# Side-chain replacements in a minibinder against a Bacillales hemerythrin-like protein

Target, a hemerythrin-like domain-containing protein from Bacillales: MSGPSLRKLEAHRSIHHGAFVEAKRLTELLETLYTDGRYEHAAEVADALAEHWEKRIIAHAEAEEEGFYREKAEERKELSETIAQLKRDHDMMRTLIAEIRQRLSEQIDREVLTRFHALLHINRIHSADEEALLF

Starting minibinder, 69 residues: MTERERIRDELLKAVDDAQAKAEELLKEYRAYMEKTYGKEKDAKIVQFVIDYVRQAFRIKKLRIRVALD

In silico complex, binder last:
């Protein structure tokens, strides 16, 4: 595996890293605002962070499922179980985002922040596994 | 309106103007790529960048408001 495949891995890692760092920074800001009782600002940050997950992370995951994962499963049938597990990670993230959106339609609370923290951990583990197992 | 609020609003306006300029140029680039190369795939890549820029500016403006409100 050399040249083009390595550049694909590096580009994939760069996309994952950038999206993760932004999500982490916003989660830290959200935690500070919430802890300080600045709930209107916290709600605005939470909405922007949910949008970040939906548009930068989940949309990327959906594109992976429609193309990259399908291609890999066809090339290497022994990866089918691994790809199913990686899709399961995406399902967990989609579920958490939906729960966050439901809660935000009422008000921000600690359970919103807990779910954003969970998303960070799931995303970190998922990205590491994808990069190690599919490239 | 306080002096702090005026400065905050002027800063946010300046950031809005920068965002509008960046988006305008990216849309021109997208049109150029589509016209010159006829590749829908390349236009979709540029649209992805446009969406990224829009969100990045949203976050910048939010951080400014949080800091200066």
């Amino acid at each position: 595996m050399s040249g083009p495949s390595l550049r694909k891995l590096e580009a994939h890692r760069s996309i994952h890293h950038g999206a993760f760092v932004e999500a982490k920074r916003l989660t830290e800001l959200l935690e500070t605002l919430y802890t300080d009782g600045r709930y209107e600002h916290a709600a605005e940050v939470a909405d922007a962070l949910a949008e970040h997950w939906e548009k930068r992370i989940i949309a990327h995951a959906e594109a992976e499922e429609e193309g990259f994962y399908r291609e890999k499963a066809e090339e290497r049938k022994e990866l089918s179980e691994t790809i199913a597990q990686l899709k399961r990670d995406h399902d967990m993230m989609r579920t958490l985002i939906a729960e966050i959106r439901q809660r935000l339609s009422e008000q921000i609370d600690r359970e919103v922040l807990t779910r954003f923290h969970a998303l960070l951990h799931i995303n970190r583990i998922h990205s590491a596994d994808e990069e190690a197992l599919l490239f | 309106m306080t002096e702090r609020e005026r400065i905050r609003d002027e800063l946010l306006k300046a950031v809005d103007d920068a965002q509008a300029k960046a988006e305008e140029l990216l849309k021109e680039y997208r049109a150029y790529m589509e016209k010159t190369y006829g590749k829908e795939k390349d236009a979709k890549i540029v649209q992805f960048v446009i969406d990224y820029v829009r969100q990045a500016f949203r976050i910048k403006k939010l951080r400014i408001r949080v800091a200066l409100d």

The site lay almost entirely on target helices. It included a nonpolar patch (Leu26, Leu29, Leu33 and Val45, bordered by His41), an acidic stretch (Glu44, Asp47 and Glu51) and a basic pair (Lys55 and Arg56), with Ala59, His60 and Glu66 beyond.

The starting binder faced the site with its second helix. Its Ile59, Leu62 and Val66 lay along the nonpolar patch, its Arg58 and Arg65 formed salt bridges with the acidic stretch, and its Tyr52 rested on target Arg56. All structures and effects on binding described here are a prediction model's presumably reasonable estimates, and none was measured.

## 1. Leu62Val

Leu62Val was predicted to leave the stability of the starting complex about the same. The shorter valine still reached target Glu44 and Val45, suggesting that leucine's extra length added little. The starting design remained the running best.

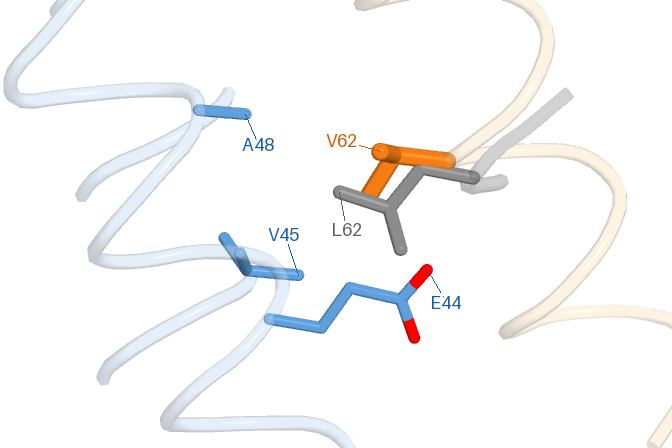
Leu62Val beside target Glu44, Val45 and Ala48, with the old side chain in gray, the new one in orange and target residues in blue. Here and below, any dashes link polar atoms that lie close in one sampled model; the discussion ignores those that don't recur across predictions.

## 2. Gln55Val

Gln55Val was predicted to stabilize the complex greatly, and the variant became the running best. Glutamine had only grazed the target, whereas valine sat against target Glu51, His52, Lys55 and Arg56. Binder Lys44 also gained a salt bridge to target Glu66, and binder Phe48 and Asp51 met target Arg56 and Lys55, respectively. A compact nonpolar group probably suited the hydrocarbon stems of the charged residues around position 55, letting the helix settle.

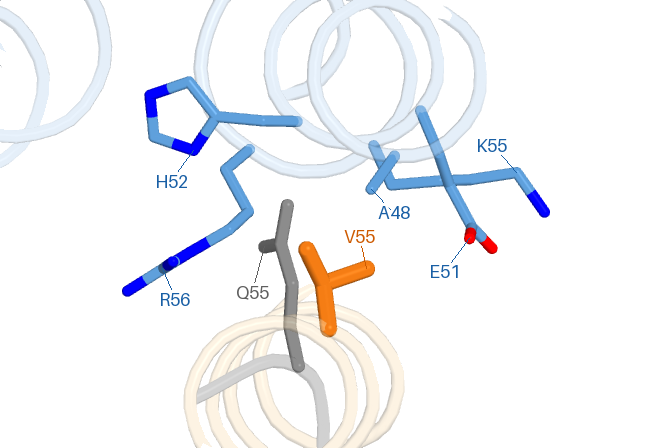
Gln55Val among target Ala48, Glu51, His52, Lys55 and Arg56.

## 3. Tyr52Asn

Tyr52Asn destabilized the modelled complex relative to the new running best. Asparagine kept tyrosine's hydrogen bond and packing with target Arg56, but the contacts just gained by binder Lys44, Phe48 and Asp51 disappeared. The cost may therefore have arisen elsewhere along the helix.

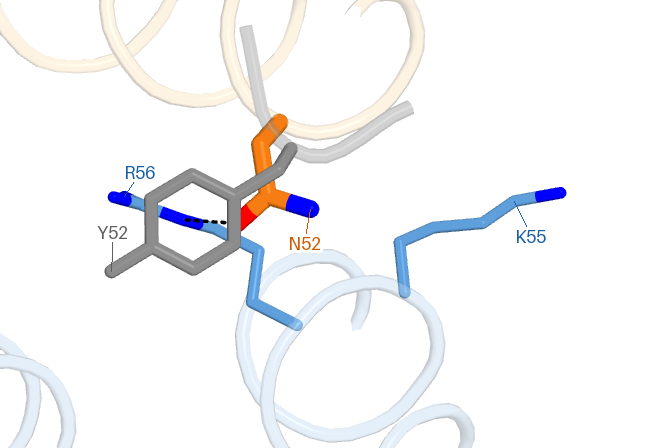
Tyr52Asn beside target Lys55 and Arg56.

## 4. Tyr52Asn + Arg58Lys

Tyr52Asn + Arg58Lys was predicted to destabilize the complex severely. Lysine retained arginine's salt bridges to target Asp47 and Glu51 but lost its packing against Asp47. The same Lys44, Phe48 and Asp51 contacts vanished from the binder, while its Arg54 paired with target Glu51 and approached the like-charged target Lys55. The penalty exceeded that of Tyr52Asn alone, implicating the lysine.

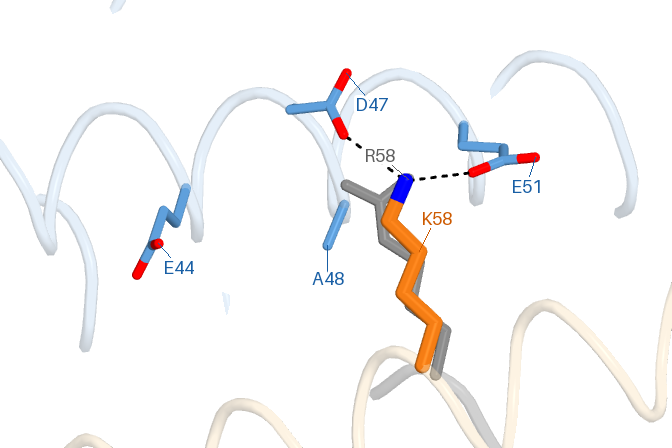
Arg58Lys, one of the two replacements, with target Glu44, Asp47, Ala48 and Glu51.

## 5. Arg58Lys

Arg58Lys alone produced a large predicted destabilization. Both salt bridges and the contact with target Ala48 survived, and only the packing against target Asp47 was lost. That small difference did not explain the size of the effect.

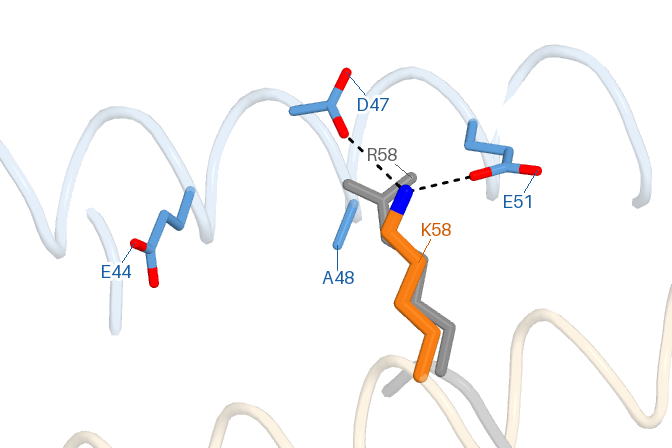
Arg58Lys facing target Glu44, Asp47, Ala48 and Glu51.

## 6. Ala56Lys

With Ala56Lys, the complex was predicted to be less stable. Alanine had brushed target Arg56, and lysine made only glancing contact with it and with target Glu22. Binder Lys44, Phe48 and Asp51 each lost a contact. A long, positive side chain near the target's arginine may have unsettled this part of the helix.

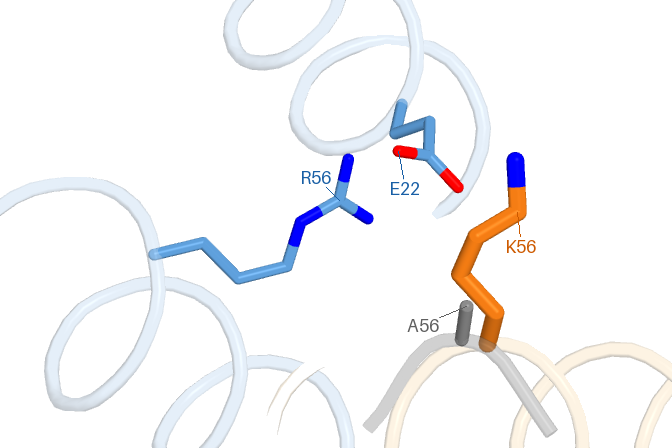
Ala56Lys near target Glu22 and Arg56.

## 7. Phe48Ser

Phe48Ser was predicted to destabilize the complex. The aromatic ring had covered target Arg56, Ala59 and His60, whereas serine found no lasting partner, and binder Asp51 came away from target Lys55. Serine was probably too small to span this surface.

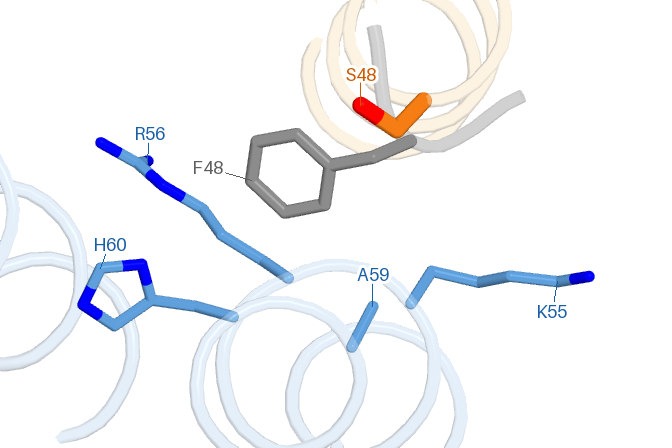
Phe48Ser opposite target Lys55, Arg56, Ala59 and His60.

## 8. Val66Ser

Val66Ser lowered the computed stability of the complex. Valine had nestled against target Leu29, Leu33 and His41, with a backbone hydrogen bond to target Arg38, but serine kept only Leu29. Binder Leu62 also lost target Val45, and binder Asp69 lost its hydrogen bond to His41. New contacts elsewhere did not compensate, consistent with a need for nonpolar bulk here.

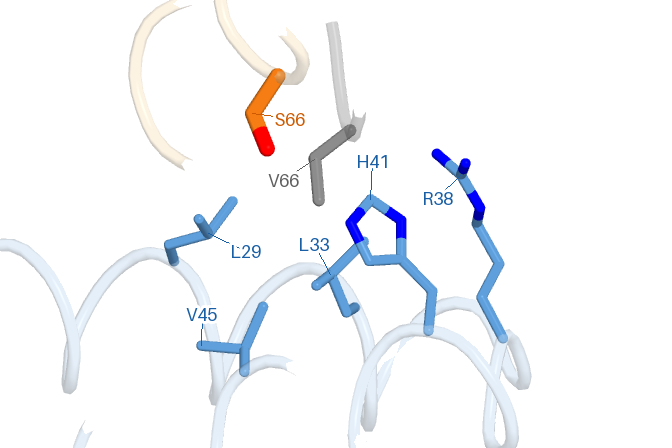
Val66Ser among target Leu29, Leu33, Arg38, His41 and Val45.

## 9. Lys44Arg

The prediction for Lys44Arg was a less stable complex. Lysine had lain against target Glu66 and formed a salt bridge with it, while arginine scarcely engaged it. Binder Phe48 and Asp51 also lost contacts. Because the charge was unchanged, side-chain shape was the likelier cause.

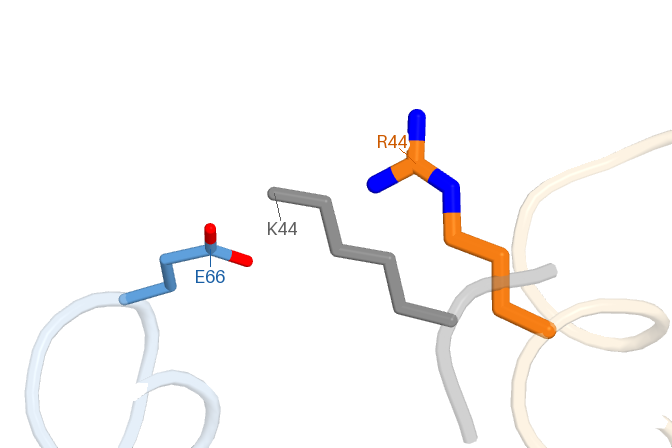
Lys44Arg next to target Glu66.

## 10. Asp42Ser

Asp42Ser was predicted to stabilize the complex and joined Gln55Val in the running best. Neither side chain touched the target consistently, so contacts did not account for the gain. An indirect effect on the binder's helix or overall charge was possible.

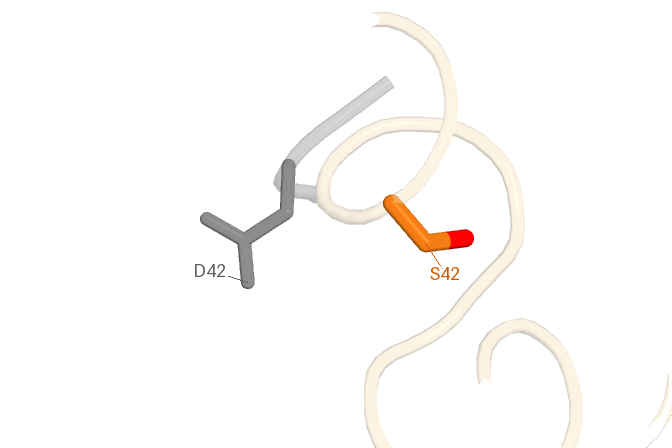
Asp42Ser, with no target residue close enough to be drawn.

## 11. Ala56Tyr + Arg58Phe

Ala56Tyr + Arg58Phe sharply destabilized the modelled complex. The binder could not be placed reliably, leaving its new contacts unknown. Phenylalanine could not supply arginine's salt bridges to target Asp47 and Glu51, and tyrosine added bulk where alanine had skimmed target Arg56. Either replacement, or both, could have been responsible.

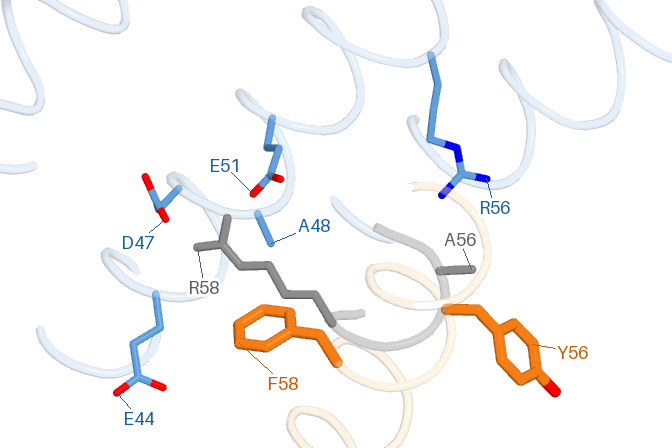
Ala56Tyr + Arg58Phe with target Glu44, Asp47, Ala48, Glu51 and Arg56.

## 12. Asp51Gln + Arg58Met

For Asp51Gln + Arg58Met, a large destabilization was predicted, again without a trustworthy binding geometry. Aspartate had rested on target Lys55, and arginine had bridged target Asp47 and Glu51. Like the preceding variant, this one removed the positive charge at position 58, a plausible shared cause that neither variant isolated.

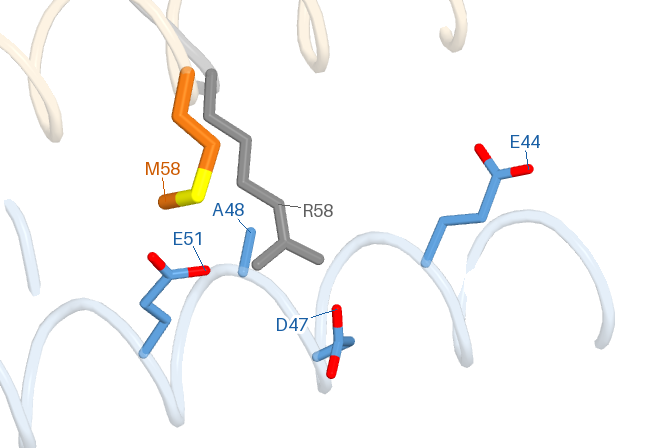
Arg58Met, one of the two replacements, with target Glu44, Asp47, Ala48 and Glu51.

## 13. Arg58Lys

Arg58Lys, now in a binder carrying Ser42, was predicted to destabilize the complex, though less than in variant 5. Lysine again held both salt bridges and gave up the packing against target Asp47. Binder Val55 also lost target Lys55, while binder Tyr52 gained a backbone hydrogen bond to target Arg56.

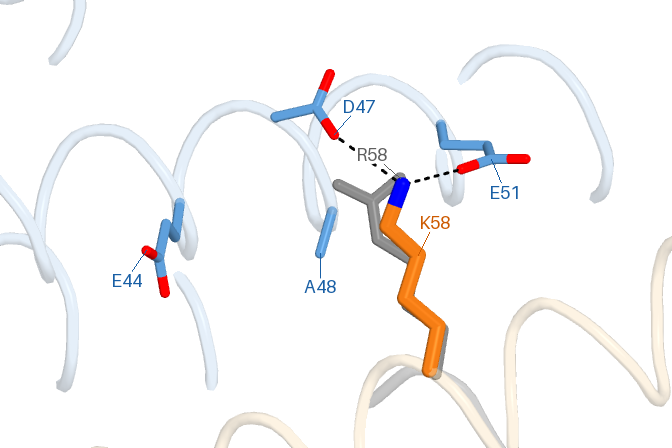
Arg58Lys beside target Glu44, Asp47, Ala48 and Glu51.

## 14. Phe48Tyr

Phe48Tyr left the predicted stability essentially unchanged and was not carried forward. Of phenylalanine's target partners, Arg56, Ala59 and His60, tyrosine retained only Ala59. Set against the serine result, this suggested that an aromatic ring mattered more than its exact contacts.

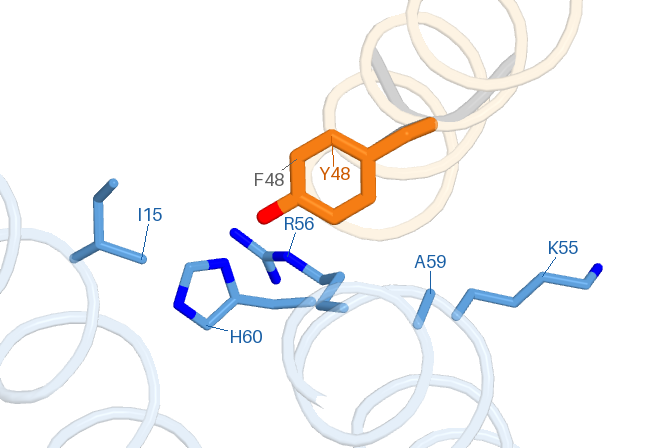
Phe48Tyr with target Ile15, Lys55, Arg56, Ala59 and His60.

## 15. Tyr52Asn

Tyr52Asn, repeated with binder Ser42 present, made little difference to computed stability, and the running best stood. Asparagine kept the packing on target Arg56 and added a hydrogen bond. Binder Phe48 lost that arginine, while binder Arg63 gained a salt bridge to target Glu22. Unlike in variant 3, the binder's Lys44 and Asp51 contacts were not lost, which may explain the milder result.

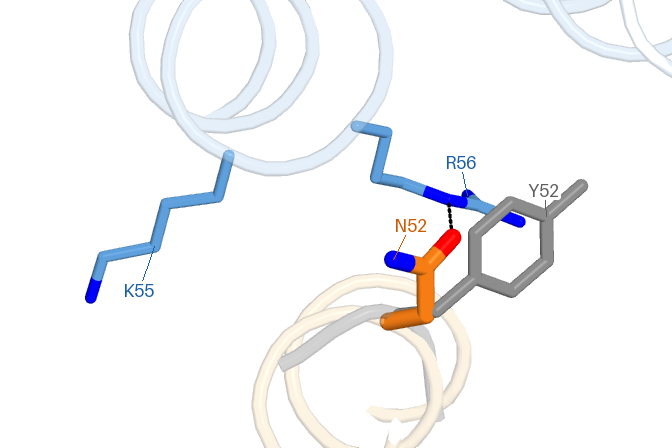
Tyr52Asn near target Lys55 and Arg56.

## 16. Arg58Lys + Leu62Val

Arg58Lys + Leu62Val was predicted to stabilize the complex, and both replacements entered the running best. Lysine bridged target Asp47 and Glu51, valine kept leucine's contacts with target Glu44 and Val45, and binder Tyr52 gained a backbone hydrogen bond to target Arg56.

That bond had also appeared with the unfavorable Arg58Lys alone, and Leu62Val had been neutral in the starting design. The two positions lay one helical turn apart, so their side chains may have fitted better together, but the contacts gave no clear explanation.

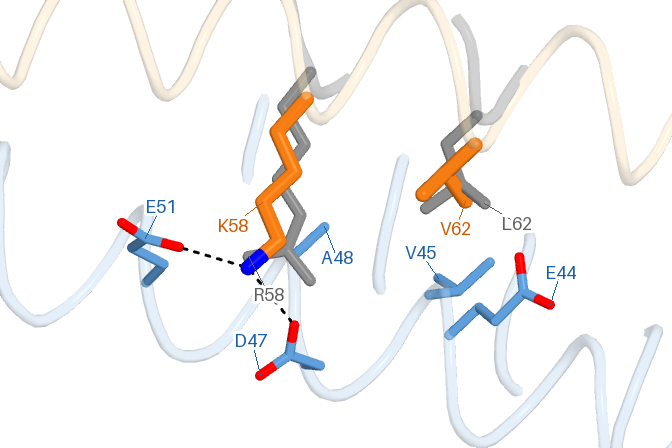
Arg58Lys + Leu62Val against target Glu44, Val45, Asp47, Ala48 and Glu51.

## 17. Val66Asp

Val66Asp caused a steep fall in predicted stability. Aspartate touched target Leu29 but lost valine's contacts with target Leu33, His41 and Arg38. Binder Arg63 paired with target Glu22 while nearing the like-charged target Arg25. The penalty was greater than serine's had been, probably because a carboxylate is costly to remove from water beside leucines.

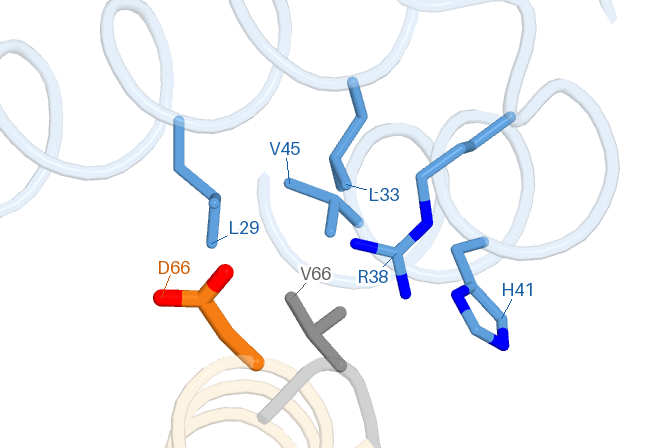
Val66Asp among target Leu29, Leu33, Arg38, His41 and Val45.

## 18. Val55Glu + Arg63Met

Val55Glu + Arg63Met was predicted to destabilize the complex strongly. Glutamate formed a hydrogen bond to target His52 and a salt bridge to target Arg56, but it lost valine's packing on target Glu51 and Lys55 and sat near the target's negative Glu22. Methionine settled on target Leu29, which arginine had only grazed, and binder Phe48 left target Arg56 and Ala59. Repulsion and lost packing may have outweighed the new bonds, although neither replacement was tested alone.

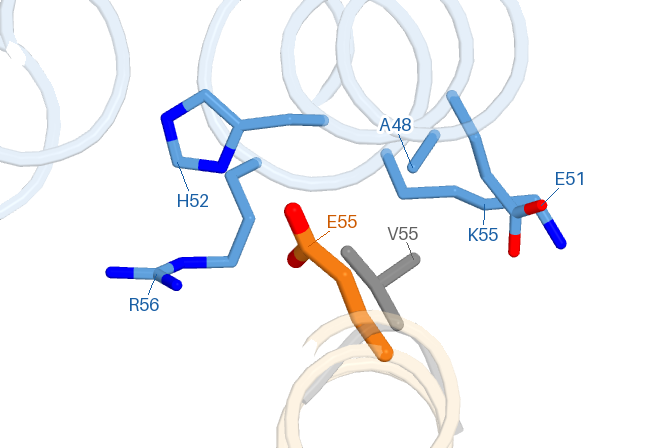
Val55Glu, one of the two replacements, with target Ala48, Glu51, His52, Lys55 and Arg56.

## 19. Val55Pro

Val55Pro made the modelled complex far less stable. Proline kept target Glu51, Lys55 and Arg56 but lost His52, and binder Phe48 parted from target Arg56. Proline lacks the backbone amide hydrogen that a helix relies on, so it probably strained the middle of the binding helix.

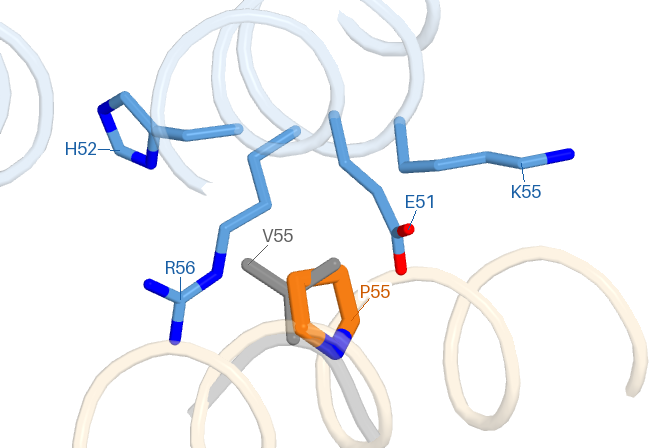
Val55Pro beside target Glu51, His52, Lys55 and Arg56.

## The best design and what the target favors

Variant 16 ranked highest overall. It carried Asp42Ser + Gln55Val + Arg58Lys + Leu62Val and was predicted to form a much more stable complex than the starting design, with a confidently modelled interface.

Final sequence: MTERERIRDELLKAVDDAQAKAEELLKEYRAYMEKTYGKEKSAKIVQFVIDYVRVAFKIKKVRIRVALD

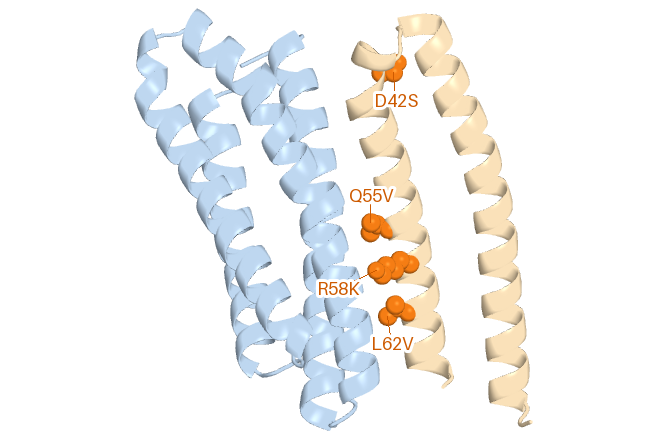
The final complex, with the target in pale blue, the binder in pale orange and the side chains that differ from the start as orange spheres.

The predictions favored one unbroken binder helix matched to each region of the site. It did best with compact, nonpolar valines at position 55, against target His52 and its charged neighbors, and at position 66, against target Leu33 and His41. Position 48 favored an aromatic ring near target Ala59, and position 44 favored lysine over arginine opposite target Glu66. Position 58 appeared to need a positive charge for target Asp47 and Glu51, with lysine favored only alongside Val62 and arginine preferred alongside Leu62.

Binder Asp51, Ile59, Arg65 and Asp69 also made contacts in the final interface but were not varied individually. Tyrosine was the more dependable choice at position 52, and serine was favored at position 42 without steady target contact.

The predictions disfavored glutamine or proline at 55, and possibly glutamate, along with serine or aspartate at 66, serine at 48 and lysine at 56. Even on this highly charged surface, they favored well-fitted nonpolar side chains between the salt bridges.